# An antibody Fv against nucleoid-associated protein SAMN05660706_11047

Our target was nucleoid-associated protein SAMN05660706_11047, from Desulfallaceae.

Target sequence: MNNSPNMAGFMPLIQQLQEQLKQMTVKISAGEGAVQLIMNGNQEVVQLHFKPDLLKDPARLAELTVEAFNEGMRESKKMVREQLSKLTGGLNIPSVPGLI

Starting Fv, numbered sequentially along each chain: VH: QVQLQQSGAELVKPGASVKLSCKASGYTFTPDFIQWVKQRPGQGLEWIGEIVLKKGNTNYNQKFKGKATLTVDTSSSTAYMQLSSLTSEDSAVYYCANIFIISAYWGQGTTLTVSS VL: DVVMTQTPLSLPVSLGDQASISCRSSQSLLDVLGNNWLHWYLQKPGQSPKLLIYKASNRASGVPDRFSGSGSGTDFTLKISRVEAEDLGVYFCSQIHYDPVTFGGGTKLEIK

Predicted starting complex, target first:
Amino acid sequence: MNNSPNMAGFMPLIQQLQEQLKQMTVKISAGEGAVQLIMNGNQEVVQLHFKPDLLKDPARLAELTVEAFNEGMRESKKMVREQLSKLTGGLNIPSVPGLI
Amino acid sequence: QVQLQQSGAELVKPGASVKLSCKASGYTFTPDFIQWVKQRPGQGLEWIGEIVLKKGNTNYNQKFKGKATLTVDTSSSTAYMQLSSLTSEDSAVYYCANIFIISAYWGQGTTLTVSS
Amino acid sequence: DVVMTQTPLSLPVSLGDQASISCRSSQSLLDVLGNNWLHWYLQKPGQSPKLLIYKASNRASGVPDRFSGSGSGTDFTLKISRVEAEDLGVYFCSQIHYDPVTFGGGTKLEIK
């Protein structure tokens, strides 16, 4: 019988961590400020701004938006890894979907 | 918490050039950029341009093209603004700033006096 | 360039008074997502500008709740419900929606 107490205590801890990560943010700028966004540690985009001139060039708007989202994903993951490393004193943390 | 530390006051003669510096610390932005703003008494605030610290890409206010040149040393997170062919109209306090969609941080300002 | 027009240019008050500052932009600062891309700054004597309000109505971190921003599109207002001595200085509005960034001419808040 696999009766793991870690499973029962593990879910509240992950939920608490996810709430903490929602409060941590990265700020991303692409195209010399033409697209700016804020992404949280849960990899949600919480604020987005486009310079109005980009609306005249949909292809460039799309390109810079892809760049900003991908940069945001990389920086959010880096921020989370650094935070987790601080909390664990440098120990390895198991992969958690959406965090790494 | 971003801190922007600017170089000290400058007294220069007309026709010369000057290079002002702005060092960013506390790094809360990636990629990060620095903007420059001119303030003359009675003239208000004028945005000069911006530079991306990691790549050195620039965007200038058309009014300042040819007057200002923005550069960066990425290893030290230090932005520079060179002002060329100085006249008395260039006498001002120059700020570096990071103005973002929900935040803004300003350096302490550098006073430039252009005097014969 | 987007012209930012502030009124009044000088606002003498007594401590404890309410103060109201107007800012108008020559183009709408309202985007398709419903955000108004206007910031308010305070510059105290001998200091650099400090952010008070972002996106027209949101207080920056550490800003007392006696400061409030309102408005949309082209017309914006900053209110101080009870002026304190530390509130004295020059207030600027700024738009960050269009290039270049532009600023209002400033409103000096001073004691009568």

Every structure and binding effect described here came from prediction, and none from measurement.

## VL and the target's strands

We begin with VL isoleucine 96 to arginine, in CDR-L3, a mutant predicted to be a stronger binder than the starting design. Isoleucine had only grazed the target's His49 and Lys51, whereas the longer, polar arginine hydrogen-bonded to the target's Gln36. That bond may have helped, although neighbouring contacts also shifted. This mutant became the running best.

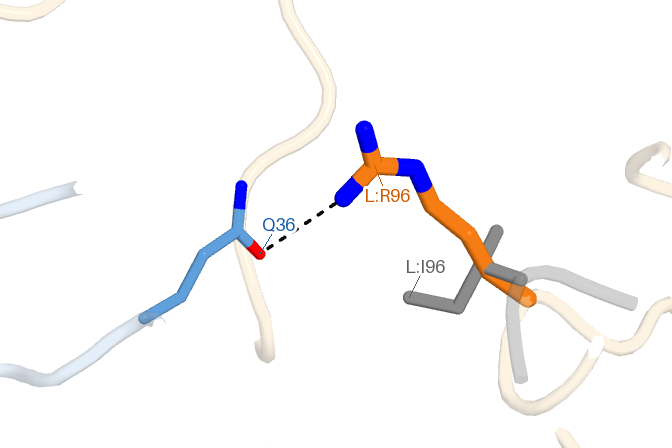
VL isoleucine 96 to arginine beside target Gln36, with the old side chain gray, the new one orange and target residues blue, as in all the close-ups. These views use one predicted model apiece and draw its polar contacts as dashes; the description keeps to bonds found in a majority of the models.

Swapping VL lysine 55 to tyrosine, in CDR-L2, brought a large predicted loss of affinity. Lysine had hydrogen-bonded to the target's Gln47, and without it no reliable binding pose emerged. Perhaps a rigid ring could not stand in for that flexible donor. Lysine stayed.

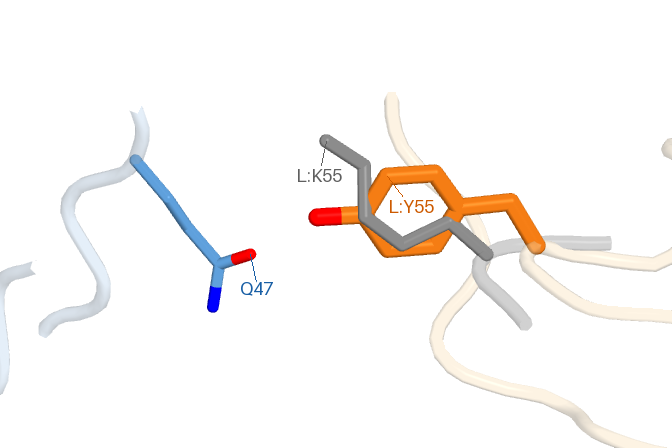
VL lysine 55 to tyrosine, with target Gln47.

When VH proline 31 to isoleucine was combined with VL histidine 97 to leucine and tyrosine 98 to histidine, predicted recognition deteriorated sharply. VH Pro31, in CDR-H1, had been peripheral. In CDR-L3, however, His97 had hydrogen-bonded to the target's His49, and both VL residues had rested against its Pro52. Leucine could not supply that bond, a plausible cost, but the mutant's pose was too uncertain to assign blame. None of these swaps was kept.

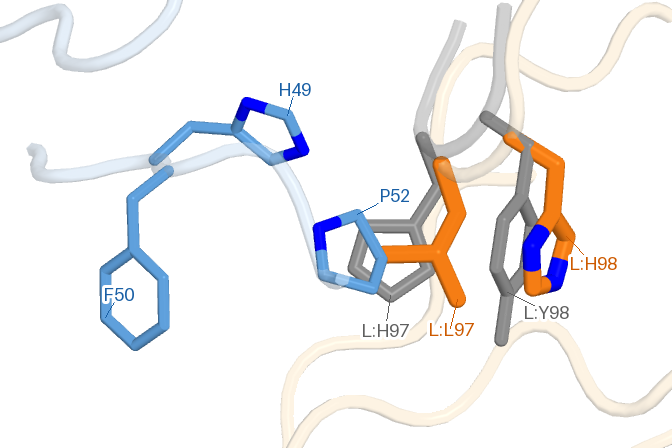
VL histidine 97 to leucine and tyrosine 98 to histidine, laid onto the earlier pose beside target His49, Phe50 and Pro52.

## The VH loops and the VL framework

VH phenylalanine 29 to asparagine, in CDR-H1, was expected to leave the complex about as strong as before. The ring had skimmed the target's Glu75 and Lys78, and asparagine merely skimmed its Val26, so there was probably little to lose. The running best stood.

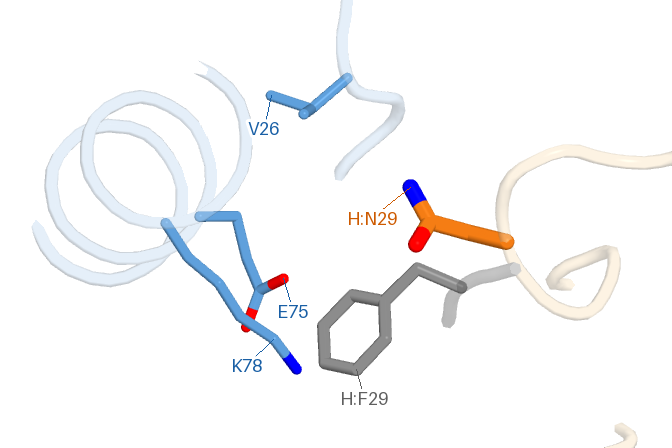
VH phenylalanine 29 to asparagine, with target Val26, Glu75 and Lys78.

With VH isoleucine 101 to phenylalanine in place, the model underperformed the running best. This CDR-H3 isoleucine had lain across the target's Gln36, Leu37, Ile38 and Gln47. Phenylalanine reached His49 but gave up Gln36 and Leu37, while the adjacent VH Phe100 and Ile102 lost contact with the target's Ile28 and Gln47, respectively. The bulky ring may have unsettled the loop, and it was not retained.

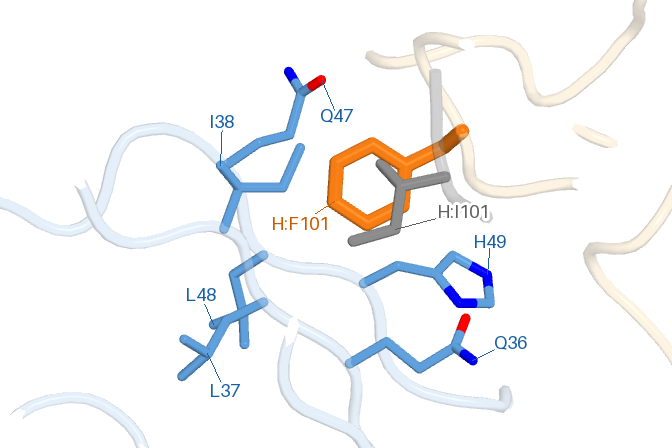
VH isoleucine 101 to phenylalanine, with target Gln36 to Ile38 and Gln47 to His49.

As a variant of the running best, VL tryptophan 37 to serine was predicted to be a far weaker binder. This framework tryptophan had covered the target's Leu48 and His49. Tiny serine presumably left that surface bare, and no convincing pose was found. Tryptophan remained.

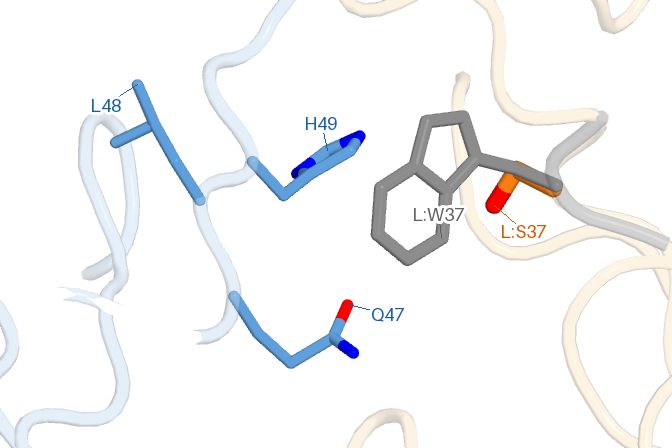
VL tryptophan 37 to serine, laid onto the earlier pose beside target Gln47, Leu48 and His49.

Three VH swaps together, phenylalanine 29 to tyrosine, proline 31 to isoleucine and isoleucine 101 to leucine, gave a predicted gain in affinity. Tyr29 settled against the target's Lys78 and Met79, while Ile31 made no lasting contact. Leu101 kept all of isoleucine's partners and added the target's His49, suggesting that a flexible aliphatic side chain suited these strands.

In CDR-H2, VH Lys54 and Lys55 formed salt bridges with the target's helical Glu75 and Glu71, respectively, although VH contacts with its Glu32 were lost. No single swap could be credited, and all three entered the running best.

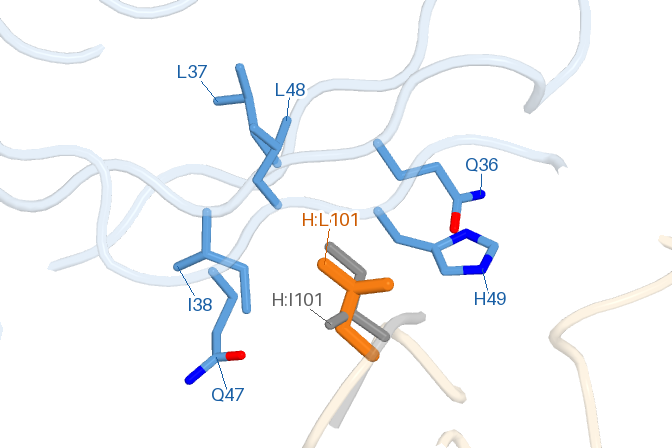
VH isoleucine 101 to leucine, with target Gln36 to Ile38 and Gln47 to His49.

## CDR-L3 and the VH loops

When VL aspartate 99 to threonine was made, modelled recognition continued essentially unaltered. A salt bridge from CDR-L3 to the target's Lys51 became a hydrogen bond, and VH Thr30 and Asn59 picked up contacts with the target's Lys27 and Glu32 backbone, respectively. A neutral polar partner apparently sufficed for Lys51, but aspartate stayed in the running best.

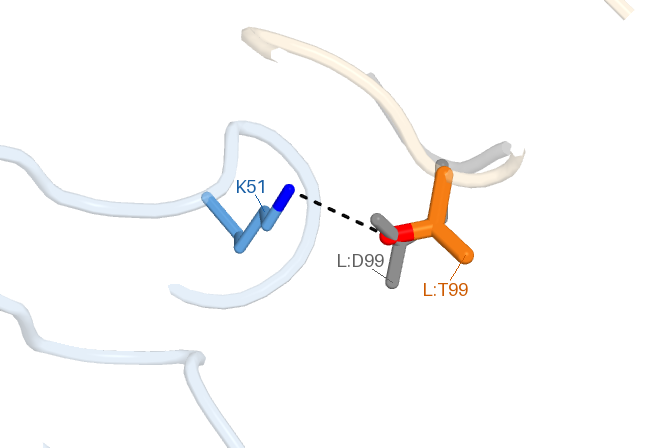
VL aspartate 99 to threonine, with target Lys51.

The next mutant, VH tyrosine 29 to proline and leucine 101 to phenylalanine with VL aspartate 99 to glycine, was expected to weaken the complex greatly. Proline gave up the packing against the target's Lys78 and Met79, and glycine replaced the Lys51 salt bridge with a backbone hydrogen bond. Phenylalanine kept leucine's partners, yet VH Ile102 again lost the target's Gln47. These costs could not be separated, and all three swaps were dropped.

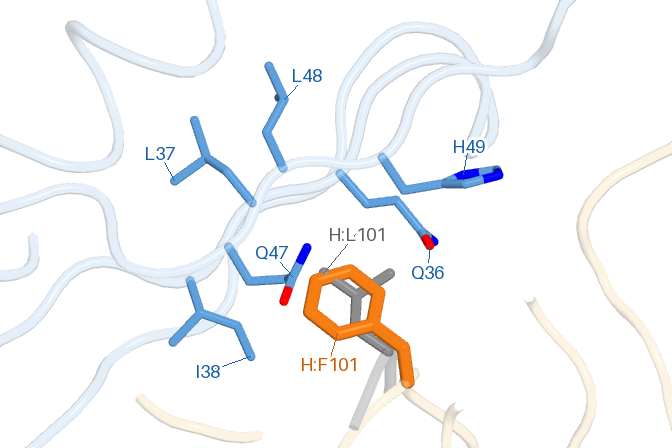
VH leucine 101 to phenylalanine, with target Gln36 to Ile38 and Gln47 to His49.

With VH tyrosine 29 to aspartate, VH leucine 53 to proline and VL arginine 96 to isoleucine in place, the Fv was predicted to outbind the running best. Asp29 made no steady contact, nor did either residue at position 53 in CDR-H2, and VH Leu101 lost the target's Gln47.

By this stage, VL Arg96 had been sitting near the target's Lys51, positive beside positive, whereas the restored isoleucine only brushed His49. Relief of that repulsion may have contributed, which would make arginine's earlier value dependent on its surroundings. The contacts offered no explanation for the VH swaps. All three were carried forward as the running best.

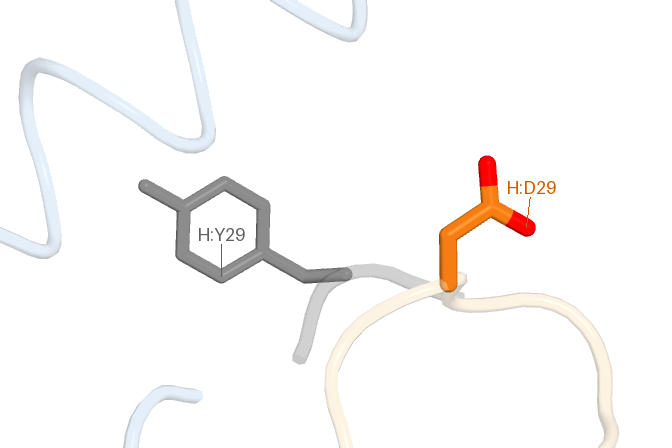
VH tyrosine 29 to aspartate, with the old binder laid onto the new pose and no target residue near enough to draw.

Combining VH asparagine 59 to proline with VL leucine 33 to glutamate and isoleucine 96 to leucine made a much weaker predicted binder, with no dependable pose. VH Asn59, in CDR-H2, and VL Ile96 had made only glancing contacts, but VL Leu33, in CDR-L1, had leaned on the target's Leu48. A charge against that hydrophobic side chain could have been costly, as could proline's constraint on the backbone. The running best stood.

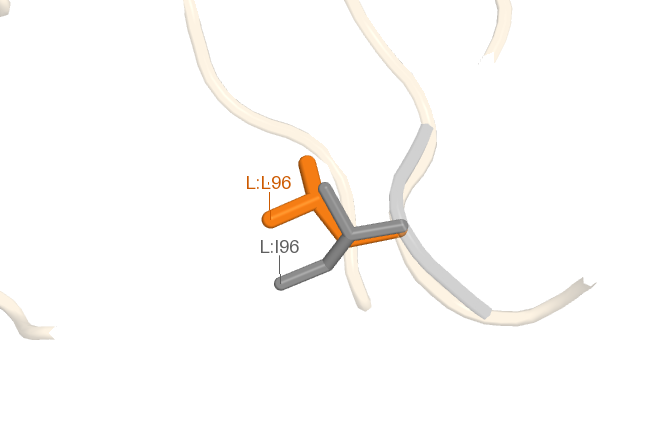
VL isoleucine 96 to leucine, laid onto the earlier pose, with no target residue near enough to draw.

For VH aspartate 32 to leucine, VH phenylalanine 33 to arginine and VL histidine 97 to tryptophan, predicted affinity fell steeply. In CDR-H1, Asp32 had brushed the target's Lys27, and Phe33 had packed against Lys27 and Ser29. Arginine may have repelled that lysine, while tryptophan may have been too large to preserve histidine's bond to the target's His49. Without a trustworthy pose, these remained guesses, and the mutant was discarded.

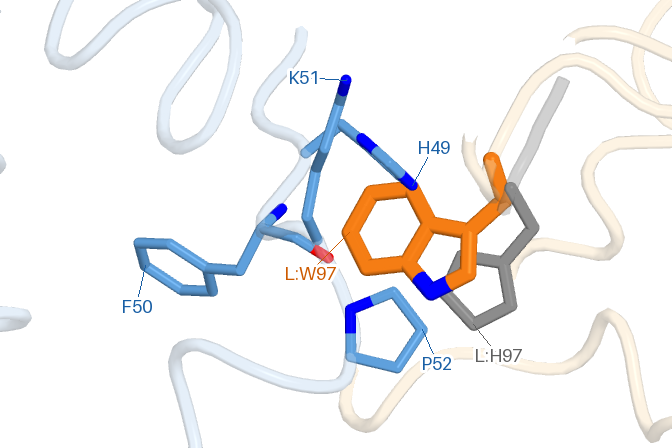
VL histidine 97 to tryptophan, laid onto the earlier pose beside target His49, Phe50, Lys51 and Pro52.

When VL tyrosine 98 to phenylalanine was tried alone, predicted recognition held roughly steady. Both rings rested on the target's Pro52, so the hydroxyl seemed dispensable. The running best kept tyrosine.

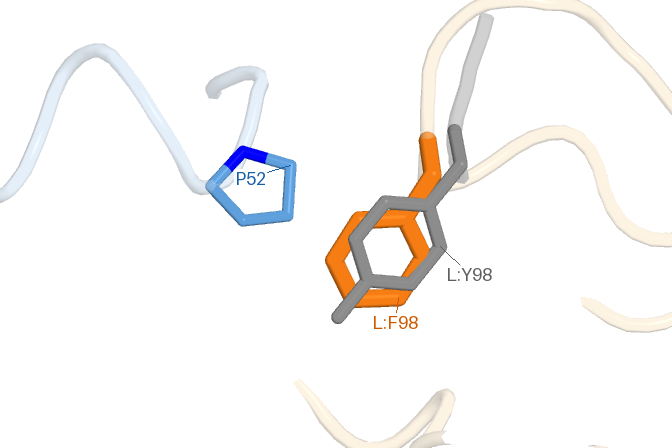
VL tyrosine 98 to phenylalanine, with target Pro52.

## CDR-H3 and its surroundings

Together, VH tyrosine 27 to threonine, asparagine 98 to aspartate and phenylalanine 100 to valine were expected to weaken the complex. Position 27, in CDR-H1, had no steady contact either way. In CDR-H3, Asp98 turned a hydrogen bond with the target's Lys27 into a salt bridge. Val100 bonded to Lys27 through its backbone but lost the ring's packing on the target's Lys27, Gln36 and Ile38, and VH Leu101 lost the target's His49. The missing packing may have outweighed the new polar contacts. None of the swaps was adopted.

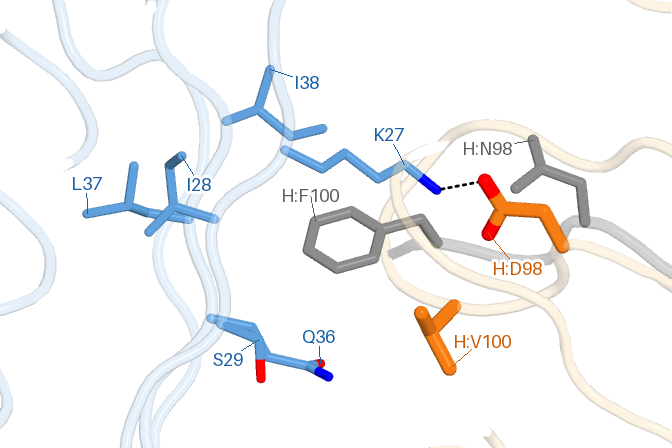
VH phenylalanine 100 to valine and asparagine 98 to aspartate, with target Lys27 to Ser29 and Gln36 to Ile38.

With VH leucine 101 to glutamine, VL lysine 55 to glutamate and VL tyrosine 98 to leucine, the model fell far short of the running best and gave no credible pose. This mutant put a polar group against the target's Leu37 and Ile38, removed the donor to Gln47 and took the ring away from Pro52. Any of these might have hurt, and none was kept.

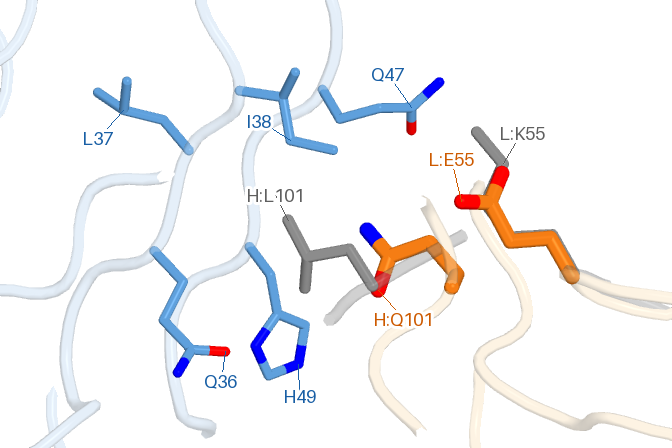
VH leucine 101 to glutamine and VL lysine 55 to glutamate, laid onto the earlier pose beside target Gln36 to Ile38, Gln47 and His49.

The mutant combining VH lysine 54 to arginine, leucine 101 to phenylalanine and serine 103 to aspartate was predicted to bind far more weakly. Arg54 kept the salt bridge to the target's Glu75 and added a hydrogen bond to its Lys27 backbone. Position 103, in CDR-H3, only grazed Lys27 before and after. Phe101 traded the target's Leu37 and His49 for Gln47, and VH Ile102 lost the target's Ile38. The ring was again a suspect, though not isolated here, and the running best stood.

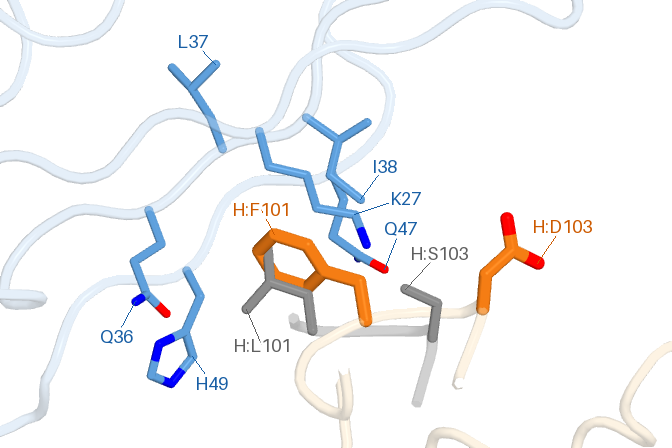
VH leucine 101 to phenylalanine and serine 103 to aspartate, with target Lys27, Gln36 to Ile38, Gln47 and His49.

## The whole interface

The overall best came from the tenth mutant and was predicted to bind far better than the start, with a confidently modelled interface. It carried VH Asp29, Ile31, Pro53 and Leu101, while VL had returned to its original sequence.

Final design: VH: QVQLQQSGAELVKPGASVKLSCKASGYTDTIDFIQWVKQRPGQGLEWIGEIVPKKGNTNYNQKFKGKATLTVDTSSSTAYMQLSSLTSEDSAVYYCANIFLISAYWGQGTTLTVSS VL: DVVMTQTPLSLPVSLGDQASISCRSSQSLLDVLGNNWLHWYLQKPGQSPKLLIYKASNRASGVPDRFSGSGSGTDFTLKISRVEAEDLGVYFCSQIHYDPVTFGGGTKLEIK

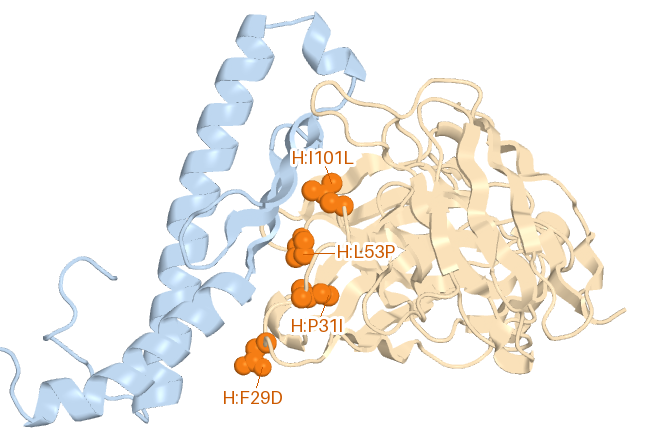
The final complex, with the target pale blue, the binder pale orange and side chains that differ from the start as orange spheres.

So what did this target want? The predictions favored hydrophobic cover for its strands. That meant a ring at VH 100, leucine at VH 101 and isoleucine at VH 102, gathered around the target's Ile38. Alongside them, VH Phe33 met the target's Lys27 and Ser29, VL Trp37 its His49, VL Leu33 its Leu48, and a ring at VL 98 its Pro52.

Around that core, the favored design offered hydrogen bonds from VL Lys55 to the target's Gln47, VL His97 to its His49 and VH Asn98 to its Lys27. The target's Lys51 accepted aspartate or threonine at VL 99, while its helical Glu75 and Glu67 paired with VH Lys54 and Lys55, respectively.

The clearest things to avoid, on these predictions, were phenylalanine at VH 101, serine at VL 37 and tyrosine at VL 55, each unfavorable on its own. Replacing VL His97, shrinking VH Phe100 or putting a charge at VH 33 or VL 33 also looked risky, though those swaps were only tried in combination.